# Fitting a nanobody to the helices of TnpV

The site on the bacterial protein TnpV poses a mixed chemical problem. Its helices expose isoleucine and leucine side chains among glutamates, lysines and an arginine, so a binder has to cover greasy surface without stranding the charges beside it.

The target sequence: MKLTYTNVNGYLIPNLTYKSGEQMEQLGKYGFLRRDYLKNHRNSTYQVMLLQDTIGKHLLEVDKAAREREEVILKQLEEKEPLPDKEKDQMAWVRAANQHRAITEEIILKELICV

The starting binder, a 119-residue nanobody: EVQLLESGGGLVQPGGSLRLSCAASGRILLILRMAWFRQAPGKERELVSEIRGLRGINYADSVKGRFTISRDNSKNTLYLQMNSLKPEDTAVYYCNAFLAAGGVLGDYWGQGTLVTVSS

This is the structural model for those sequences.
Amino acid sequence: MKLTYTNVNGYLIPNLTYKSGEQMEQLGKYGFLRRDYLKNHRNSTYQVMLLQDTIGKHLLEVDKAAREREEVILKQLEEKEPLPDKEKDQMAWVRAANQHRAITEEIILKELICV
Amino acid sequence: EVQLLESGGGLVQPGGSLRLSCAASGRILLILRMAWFRQAPGKERELVSEIRGLRGINYADSVKGRFTISRDNSKNTLYLQMNSLKPEDTAVYYCNAFLAAGGVLGDYWGQGTLVTVSS
Repeated sequence: MKLTYTNVNGYLIPNLTYKSGEQMEQLGKYGFLRRDYLKNHRNSTYQVMLLQDTIGKHLLEVDKAAREREEVILKQLEEKEPLPDKEKDQMAWVRAANQHRAITEEIILKELICV
Repeated sequence: EVQLLESGGGLVQPGGSLRLSCAASGRILLILRMAWFRQAPGKERELVSEIRGLRGINYADSVKGRFTISRDNSKNTLYLQMNSLKPEDTAVYYCNAFLAAGGVLGDYWGQGTLVTVSS
């Protein structure tokens, strides 16, 4: 069966069964990153999940786990390295916030997404 | 099973030198901070020196100019070169690391190495 795709918020989403299509519409950033990883680096697994109609559930589960972990890691970082006063030095705040996000994303990608 | 193992403590005369080492082992994804703390008898544990990722190095005022902290990134090993030692530097020195392992961030502590500065 030939897969077709729909553009959702700048991402190409395969036209799956009704259930999987609805699940993929709910994905955030980490869900799409997981889909891209499977498609590009675990393609046989990705194709099996498409055929079994389990891709939507899998991506939602990973997306939720990643977002929950992100919240925990960001809290840990803020406790150890509080962000500077945004009103006194907005550029320092931006640099520190971006650093915290980069560290958090590296951990999540290596532990939850690219596996 | 992240472990920090300190070594290099001992007995030294005032004015002498010691070099402490702390080897971090285990499946470590990323080290965000490594530090040396010390605790003298009857006192609270205090920060001696730290290395934070790209933020650089800090020293307690009492050790500036005498102690030098460094790190070998290839071996995940922290060092503290202690020169011009004084009796008030006598303490148990602890290695501390804030790092990511097993998908979580955590603080890890070594068991300590005793430094005694006495004639």

Residues are numbered sequentially along each chain, not by an antibody scheme. Every structure and every change in binding here comes from computation rather than measurement. Each variant is built on, and compared with, the best design so far, called the parent sequence.

At the outset, the binder's CDR1 loop rests on target Ile103, Ile107 and Lys110. CDR2 pairs Arg52 with target Glu81, and CDR3 reaches across target Arg69, Ile73, Gln76, Leu77 and Lys80.

## CDR2, CDR3 and the target's Lys80 and Glu81

The binder with F98Q and G103H, both in CDR3, is predicted to underperform the parent sequence. Phe98 packs against target Lys80, and the Gly103 backbone hydrogen-bonds to target Arg69 and Glu111. The variant has no reliable pose, so the loss cannot be traced to either site.

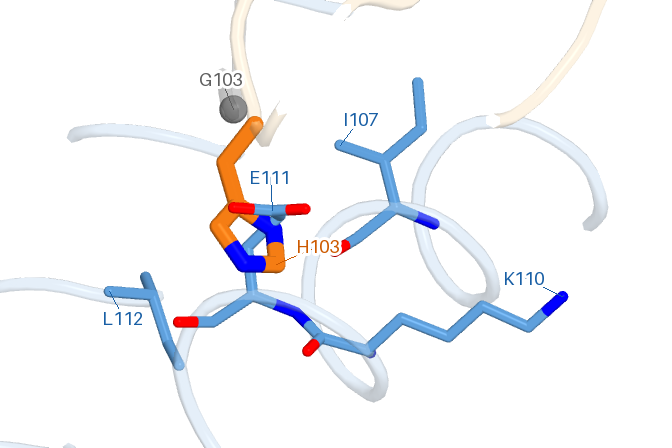
G103H overlaid on the parent pose near target Ile107, Lys110, Glu111 and Leu112, with the old side chain gray, the new one orange and target residues blue. Dashes in these pictures mark polar contacts in a single prediction; the description keeps to bonds found in a majority of the models.

The G53Y and F98V variant binds more strongly than the parent sequence in the prediction. In CDR2, Gly53 has no lasting contact, whereas tyrosine reaches target Ile103. Valine keeps the Lys80 contact that Phe98 makes. The added hydrophobic packing may explain the gain, though neither substitution is tested alone. Both are carried forward.

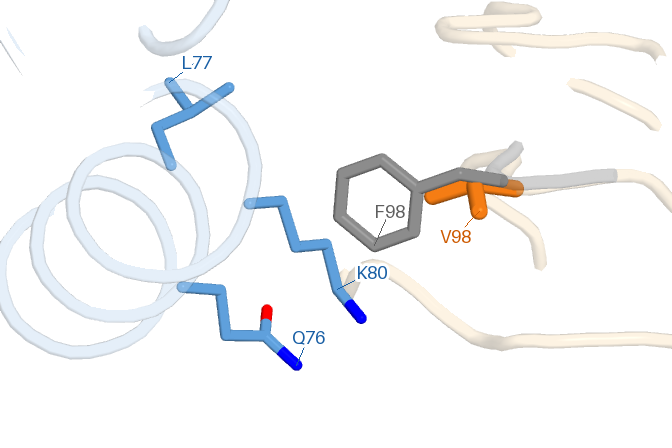
F98V beside target Gln76, Leu77 and Lys80.

Once R27Q and R55Y are introduced, the modelled interaction weakens. In the parent, Arg27 of CDR1 forms a salt bridge with target Glu111, while Arg55 of CDR2 forms one with Glu81 and hydrogen-bonds to the target's Pro82 backbone. Gln27 finds no stable partner and Tyr55 only grazes the surface, so lost charge pairing is a likely cause.

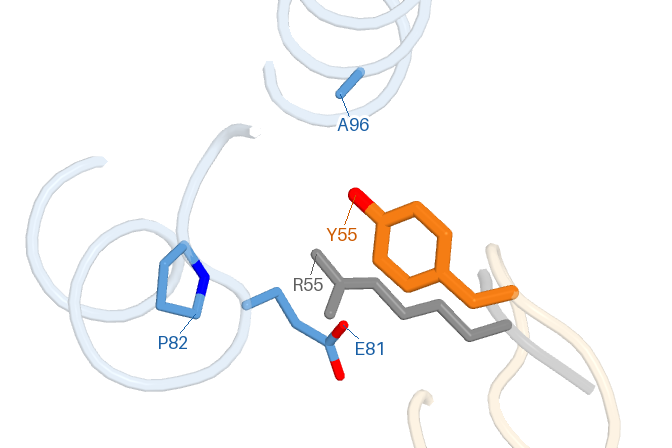
R55Y near target Glu81, Pro82 and Ala96.

## CDR1 and its neighbouring loops

The binder with L32N and G102W is predicted to fall far below the parent sequence. Leu32 in CDR1 lies against target Leu77, Lys80 and Glu81, while Gly102 in CDR3 skims target Arg69 and Glu111. No dependable pose emerges. Asparagine may be too polar for its spot, or tryptophan too bulky for its own.

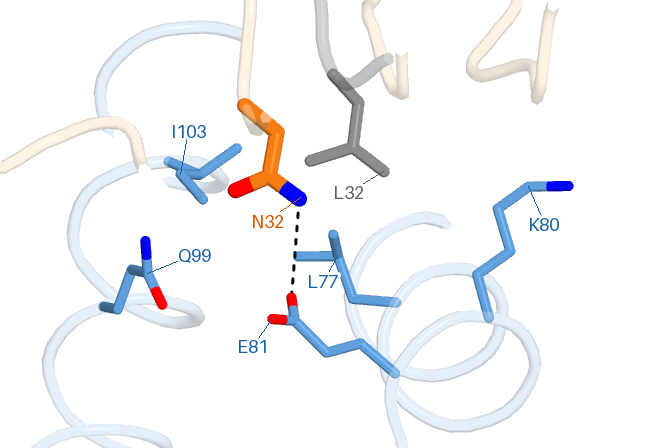
L32N with target Leu77, Lys80, Glu81, Gln99 and Ile103.

With L29V and L105R, computed binding is much weaker. Leu29 in CDR1 holds target Lys110 through packing and a backbone hydrogen bond, and Leu105 in CDR3 covers target Gln76, Leu77 and Lys80. The variant's pose is uncertain, but arginine would put a positive charge on a greasy patch beside a lysine.

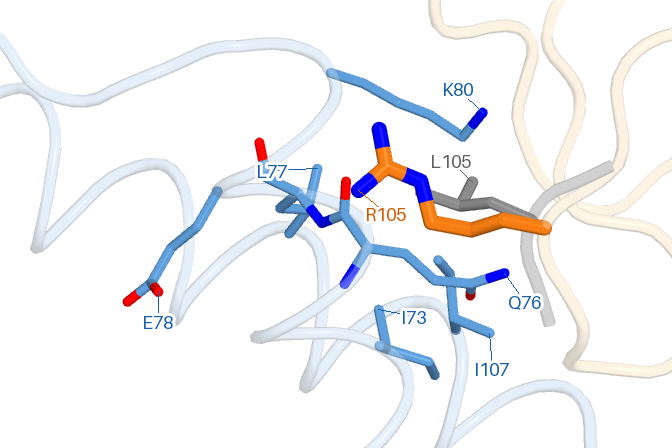
L105R overlaid on the parent pose among target Ile73, Gln76, Leu77, Glu78, Lys80 and Ile107.

Once R52I and R55I are introduced, the predicted interaction weakens sharply. Both CDR2 arginines pair with target Glu81, which isoleucine cannot do. The variant lacks a trustworthy pose, suggesting that this glutamate needs a positive partner.

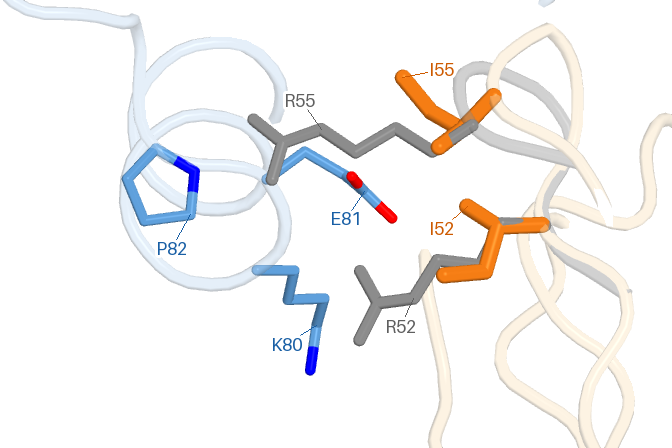
R52I and R55I overlaid on the parent pose near target Lys80, Glu81 and Pro82.

## CDR3 between the target's Arg69 and Glu111

The binder with A100Y and L105V is predicted to outbind the parent sequence. Ala100 touches only target Ile107. Tyrosine packs against target Ile73, Ile107 and Glu111 and hydrogen-bonds to Arg69 and Glu111, its ring suiting the greasy surface and its hydroxyl the charged edge. Val105 keeps the backbone hydrogen bond to target Gln76 and the packing on Gln76 and Leu77, but leaves Lys80. The pose also shifts, so credit is hard to divide. Both substitutions join the parent sequence.

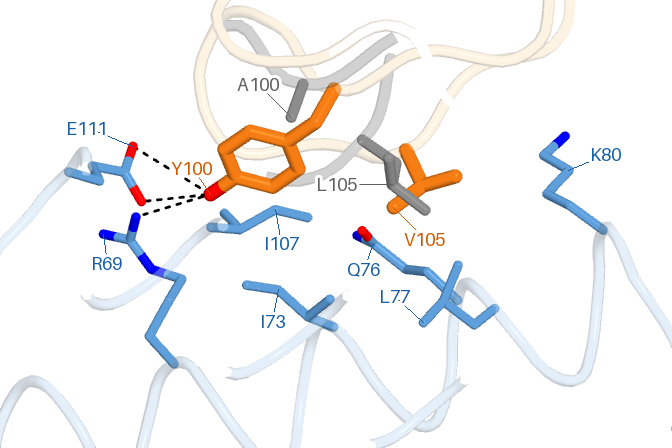
A100Y and L105V with target Arg69, Ile73, Gln76, Leu77, Lys80, Ile107 and Glu111.

The Y100D and D107S variant is expected to bind far less strongly. It gives up the tyrosine ring and the aspartate that rests against target Lys80, and cannot be placed with confidence. Asp100 would plausibly suit neither the target's isoleucines nor its like-charged Glu111.

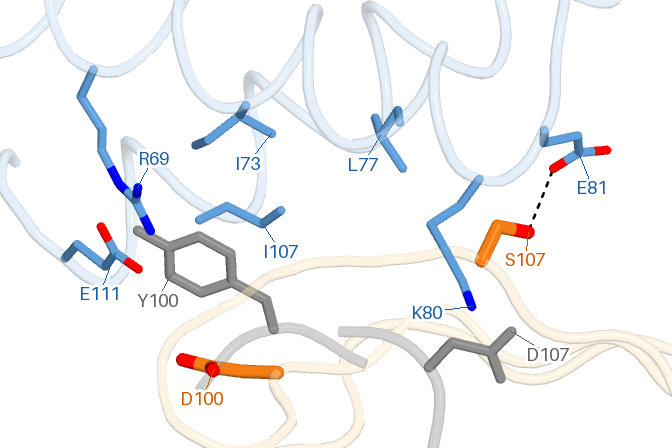
Y100D and D107S with target Arg69, Ile73, Leu77, Lys80, Glu81, Ile107 and Glu111.

Once L30V and Y100F are introduced, the modelled interaction weakens greatly. In CDR1, Val30 touches target Glu106 and Ile107 just as leucine does. Phe100 preserves the ring's packing but loses the hydrogen bonds to target Arg69 and Glu111. That makes the missing hydroxyl a suspect, although the shorter valine may contribute.

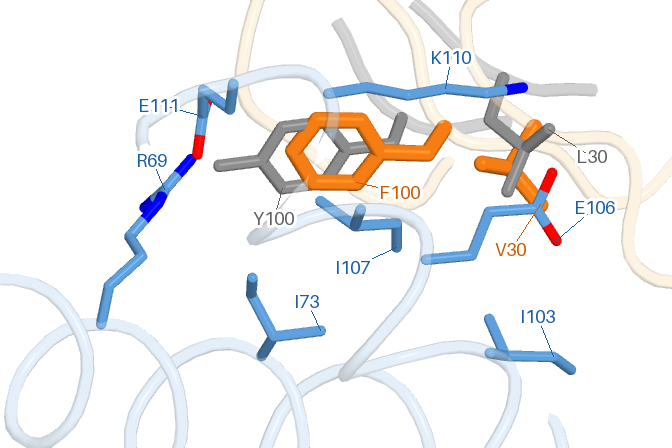
L30V and Y100F with target Arg69, Ile73, Ile103, Glu106, Ile107, Lys110 and Glu111.

## CDR1 and CDR3 around the target's Ile107

The binder with L30I and R33K roughly matches the parent sequence in predicted binding. Ile30 adds target Ile103 to leucine's contacts, and Lys33 forms a salt bridge with target Glu81, which Arg33 only brushes. Lost packing by binder Leu29 and Asp107 may offset these gains. The parent stays unchanged.

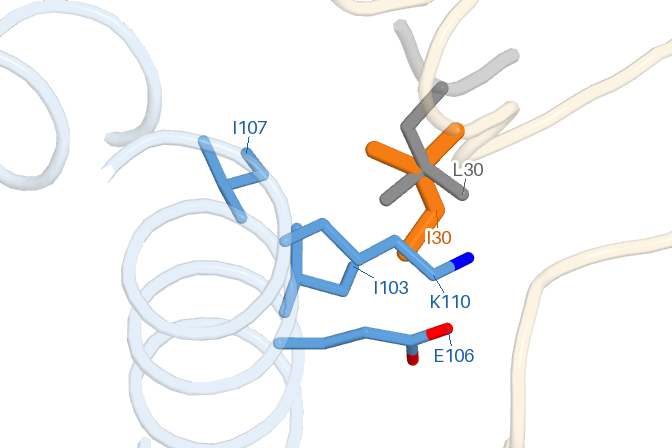
L30I beside target Ile103, Glu106, Ile107 and Lys110.

With L29I and V105R, predicted binding is far weaker. Leu29 sits on target Ile107, Lys110 and Glu111, and Val105 on target Gln76 and Leu77. No credible pose results. Both variants with Arg105 fare this way, pointing to that charge, though each also alters position 29.

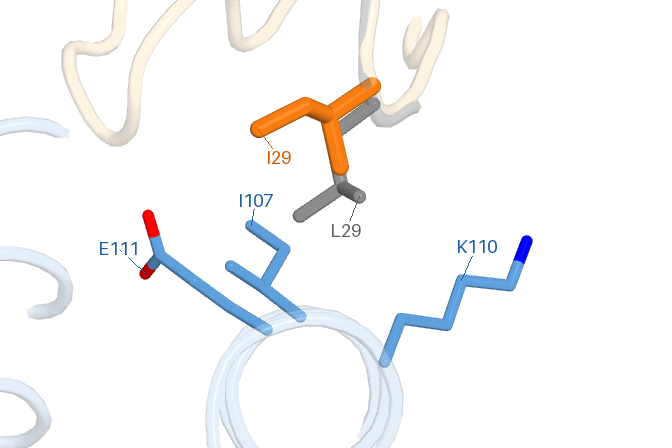
L29I overlaid on the parent pose near target Ile107, Lys110 and Glu111.

Once Y100F and V104A are introduced, the computed interaction weakens. Binder position 104 is peripheral, grazing target Gln76 with either side chain. Phe100 again packs without hydrogen-bonding to target Arg69 or Glu111. A second decline with a different companion strengthens the case for the hydroxyl.

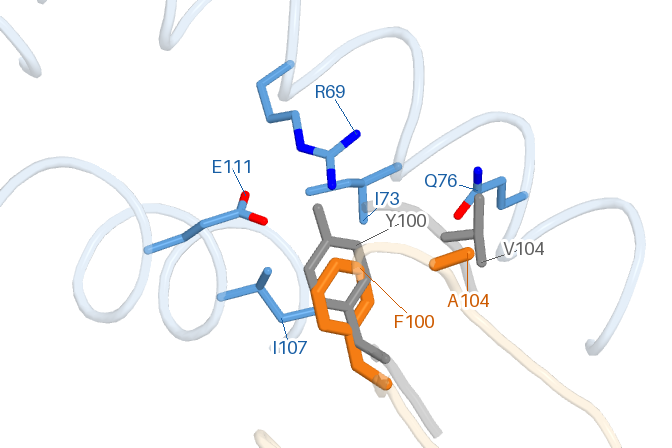
Y100F and V104A with target Arg69, Ile73, Gln76, Ile107 and Glu111.

The binder with L32F and Y100Q is predicted to underperform by a wide margin, and its pose is unresolved. Glutamine can hydrogen-bond but lacks tyrosine's broad face for covering target Ile73 and Ile107. Phenylalanine may also crowd the spot where Leu32 now meets target Ile103.

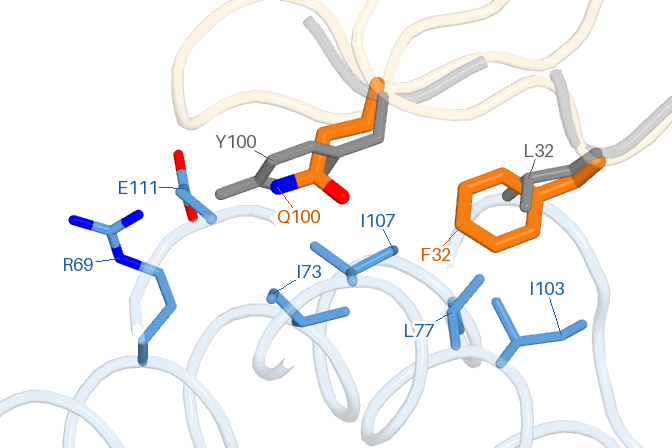
L32F and Y100Q overlaid on the parent pose with target Arg69, Ile73, Leu77, Ile103, Ile107 and Glu111.

## The binder's position 29 and the surrounding rim

The L29F and R52K variant binds less strongly in the model. Phe29 keeps leucine's contacts with target Lys110 and Glu111 but loses Ile107. Lys52 retains arginine's salt bridge to target Glu81, so poorer hydrophobic fit at position 29 is the more visible explanation.

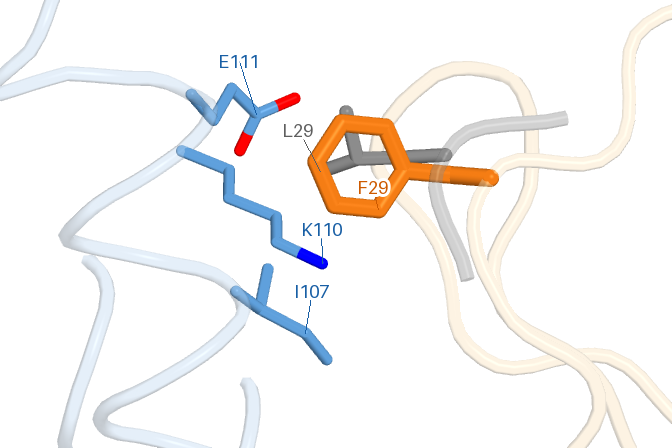
L29F near target Ile107, Lys110 and Glu111.

Once L29Q and R52K are introduced, the predicted interaction weakens. Gln29 gives up leucine's packing and merely brushes target Glu111, while Lys52 still pairs with Glu81. This fits a preference for an aliphatic residue at 29, but both variants share R52K, which could carry a cost itself.

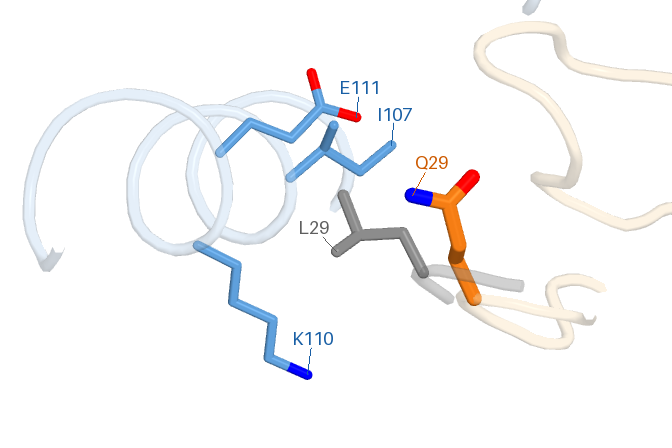
L29Q near target Ile107, Lys110 and Glu111.

The binder with L29I and R55N is predicted to outbind the parent sequence. Ile29 stays on target Ile107 and Lys110 but leaves Glu111. Arg55 by now faces target Gln99 rather than Glu81, and asparagine keeps that hydrogen bond without the packing. Binder Leu54 also gains contact with Gln99. These small changes do not clearly explain the improvement. Both substitutions are kept.

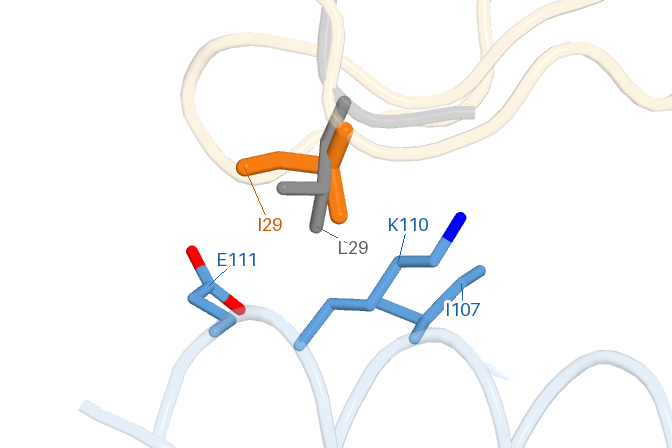
L29I beside target Ile107, Lys110 and Glu111.

With V104H and G106Q, predicted binding is about as strong as the parent's. Before and after, these CDR3 positions only skim target Gln76 and Lys80 respectively. Binder Asp107 gains a salt bridge to Lys80 without evident benefit, and the parent is retained.

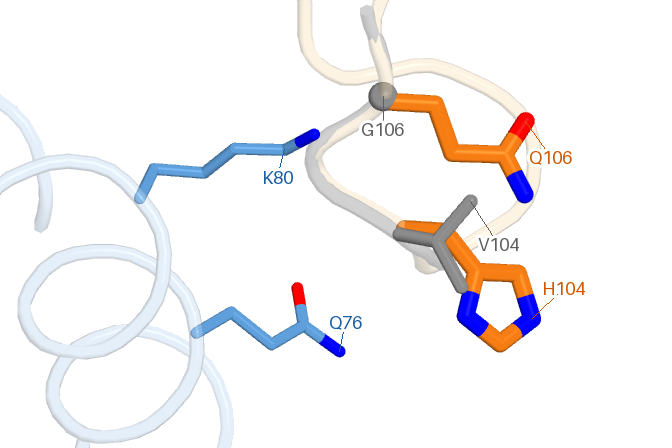
V104H and G106Q near target Gln76 and Lys80.

Once I29L and L32I are introduced, the modelled interaction strengthens. The restored Leu29 regains target Glu111, and Ile32 spans target Leu77 and Ile103, where leucine reaches only Ile103. Binder Arg33 gains a salt bridge to Glu81, while Leu54 and Asn55 release target Gln99. Fuller hydrophobic coverage may account for the gain, and both substitutions are carried forward.

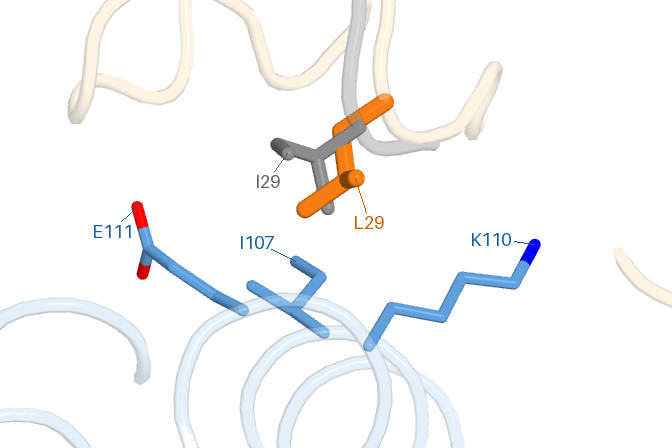
I29L beside target Ile107, Lys110 and Glu111.

## The whole interface

That variant is the best overall, with a confidently modelled interface and far stronger predicted binding than the start. It carries L32I, G53Y, R55N, F98V, A100Y and L105V.

Its sequence: EVQLLESGGGLVQPGGSLRLSCAASGRILLIIRMAWFRQAPGKERELVSEIRYLNGINYADSVKGRFTISRDNSKNTLYLQMNSLKPEDTAVYYCNAVLYAGGVVGDYWGQGTLVTVSS

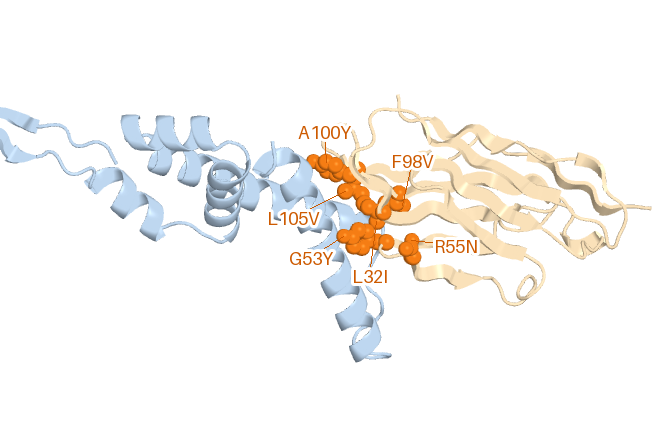
The final complex, with the target pale blue, the binder pale orange and side chains that differ from the start as orange spheres.

The predictions favor aliphatic side chains over the target's Leu77, Ile103 and Ile107, supplied by binder Leu29, Leu30, Ile32 and Val105. They favor tyrosine where greasy surface meets charge: binder Tyr100 covers target Ile73 and Ile107 while hydrogen-bonding to Arg69 and Glu111, and Tyr53 covers target Ile103 while hydrogen-bonding to Glu106. Target Glu81 appears to want positive partners, here binder Arg33 and Arg52. The binder's backbone at 103 and 105 adds hydrogen bonds to target Arg69 and Gln76, while its positions 104 and 106 look tolerant.

Because substitutions come in pairs, the cautions are inferences. The predictions favor avoiding arginine at binder position 105, polar or aromatic residues at 29 and 32, removal of both CDR2 arginines at once, and any replacement for Tyr100 that gives up its ring or its hydroxyl.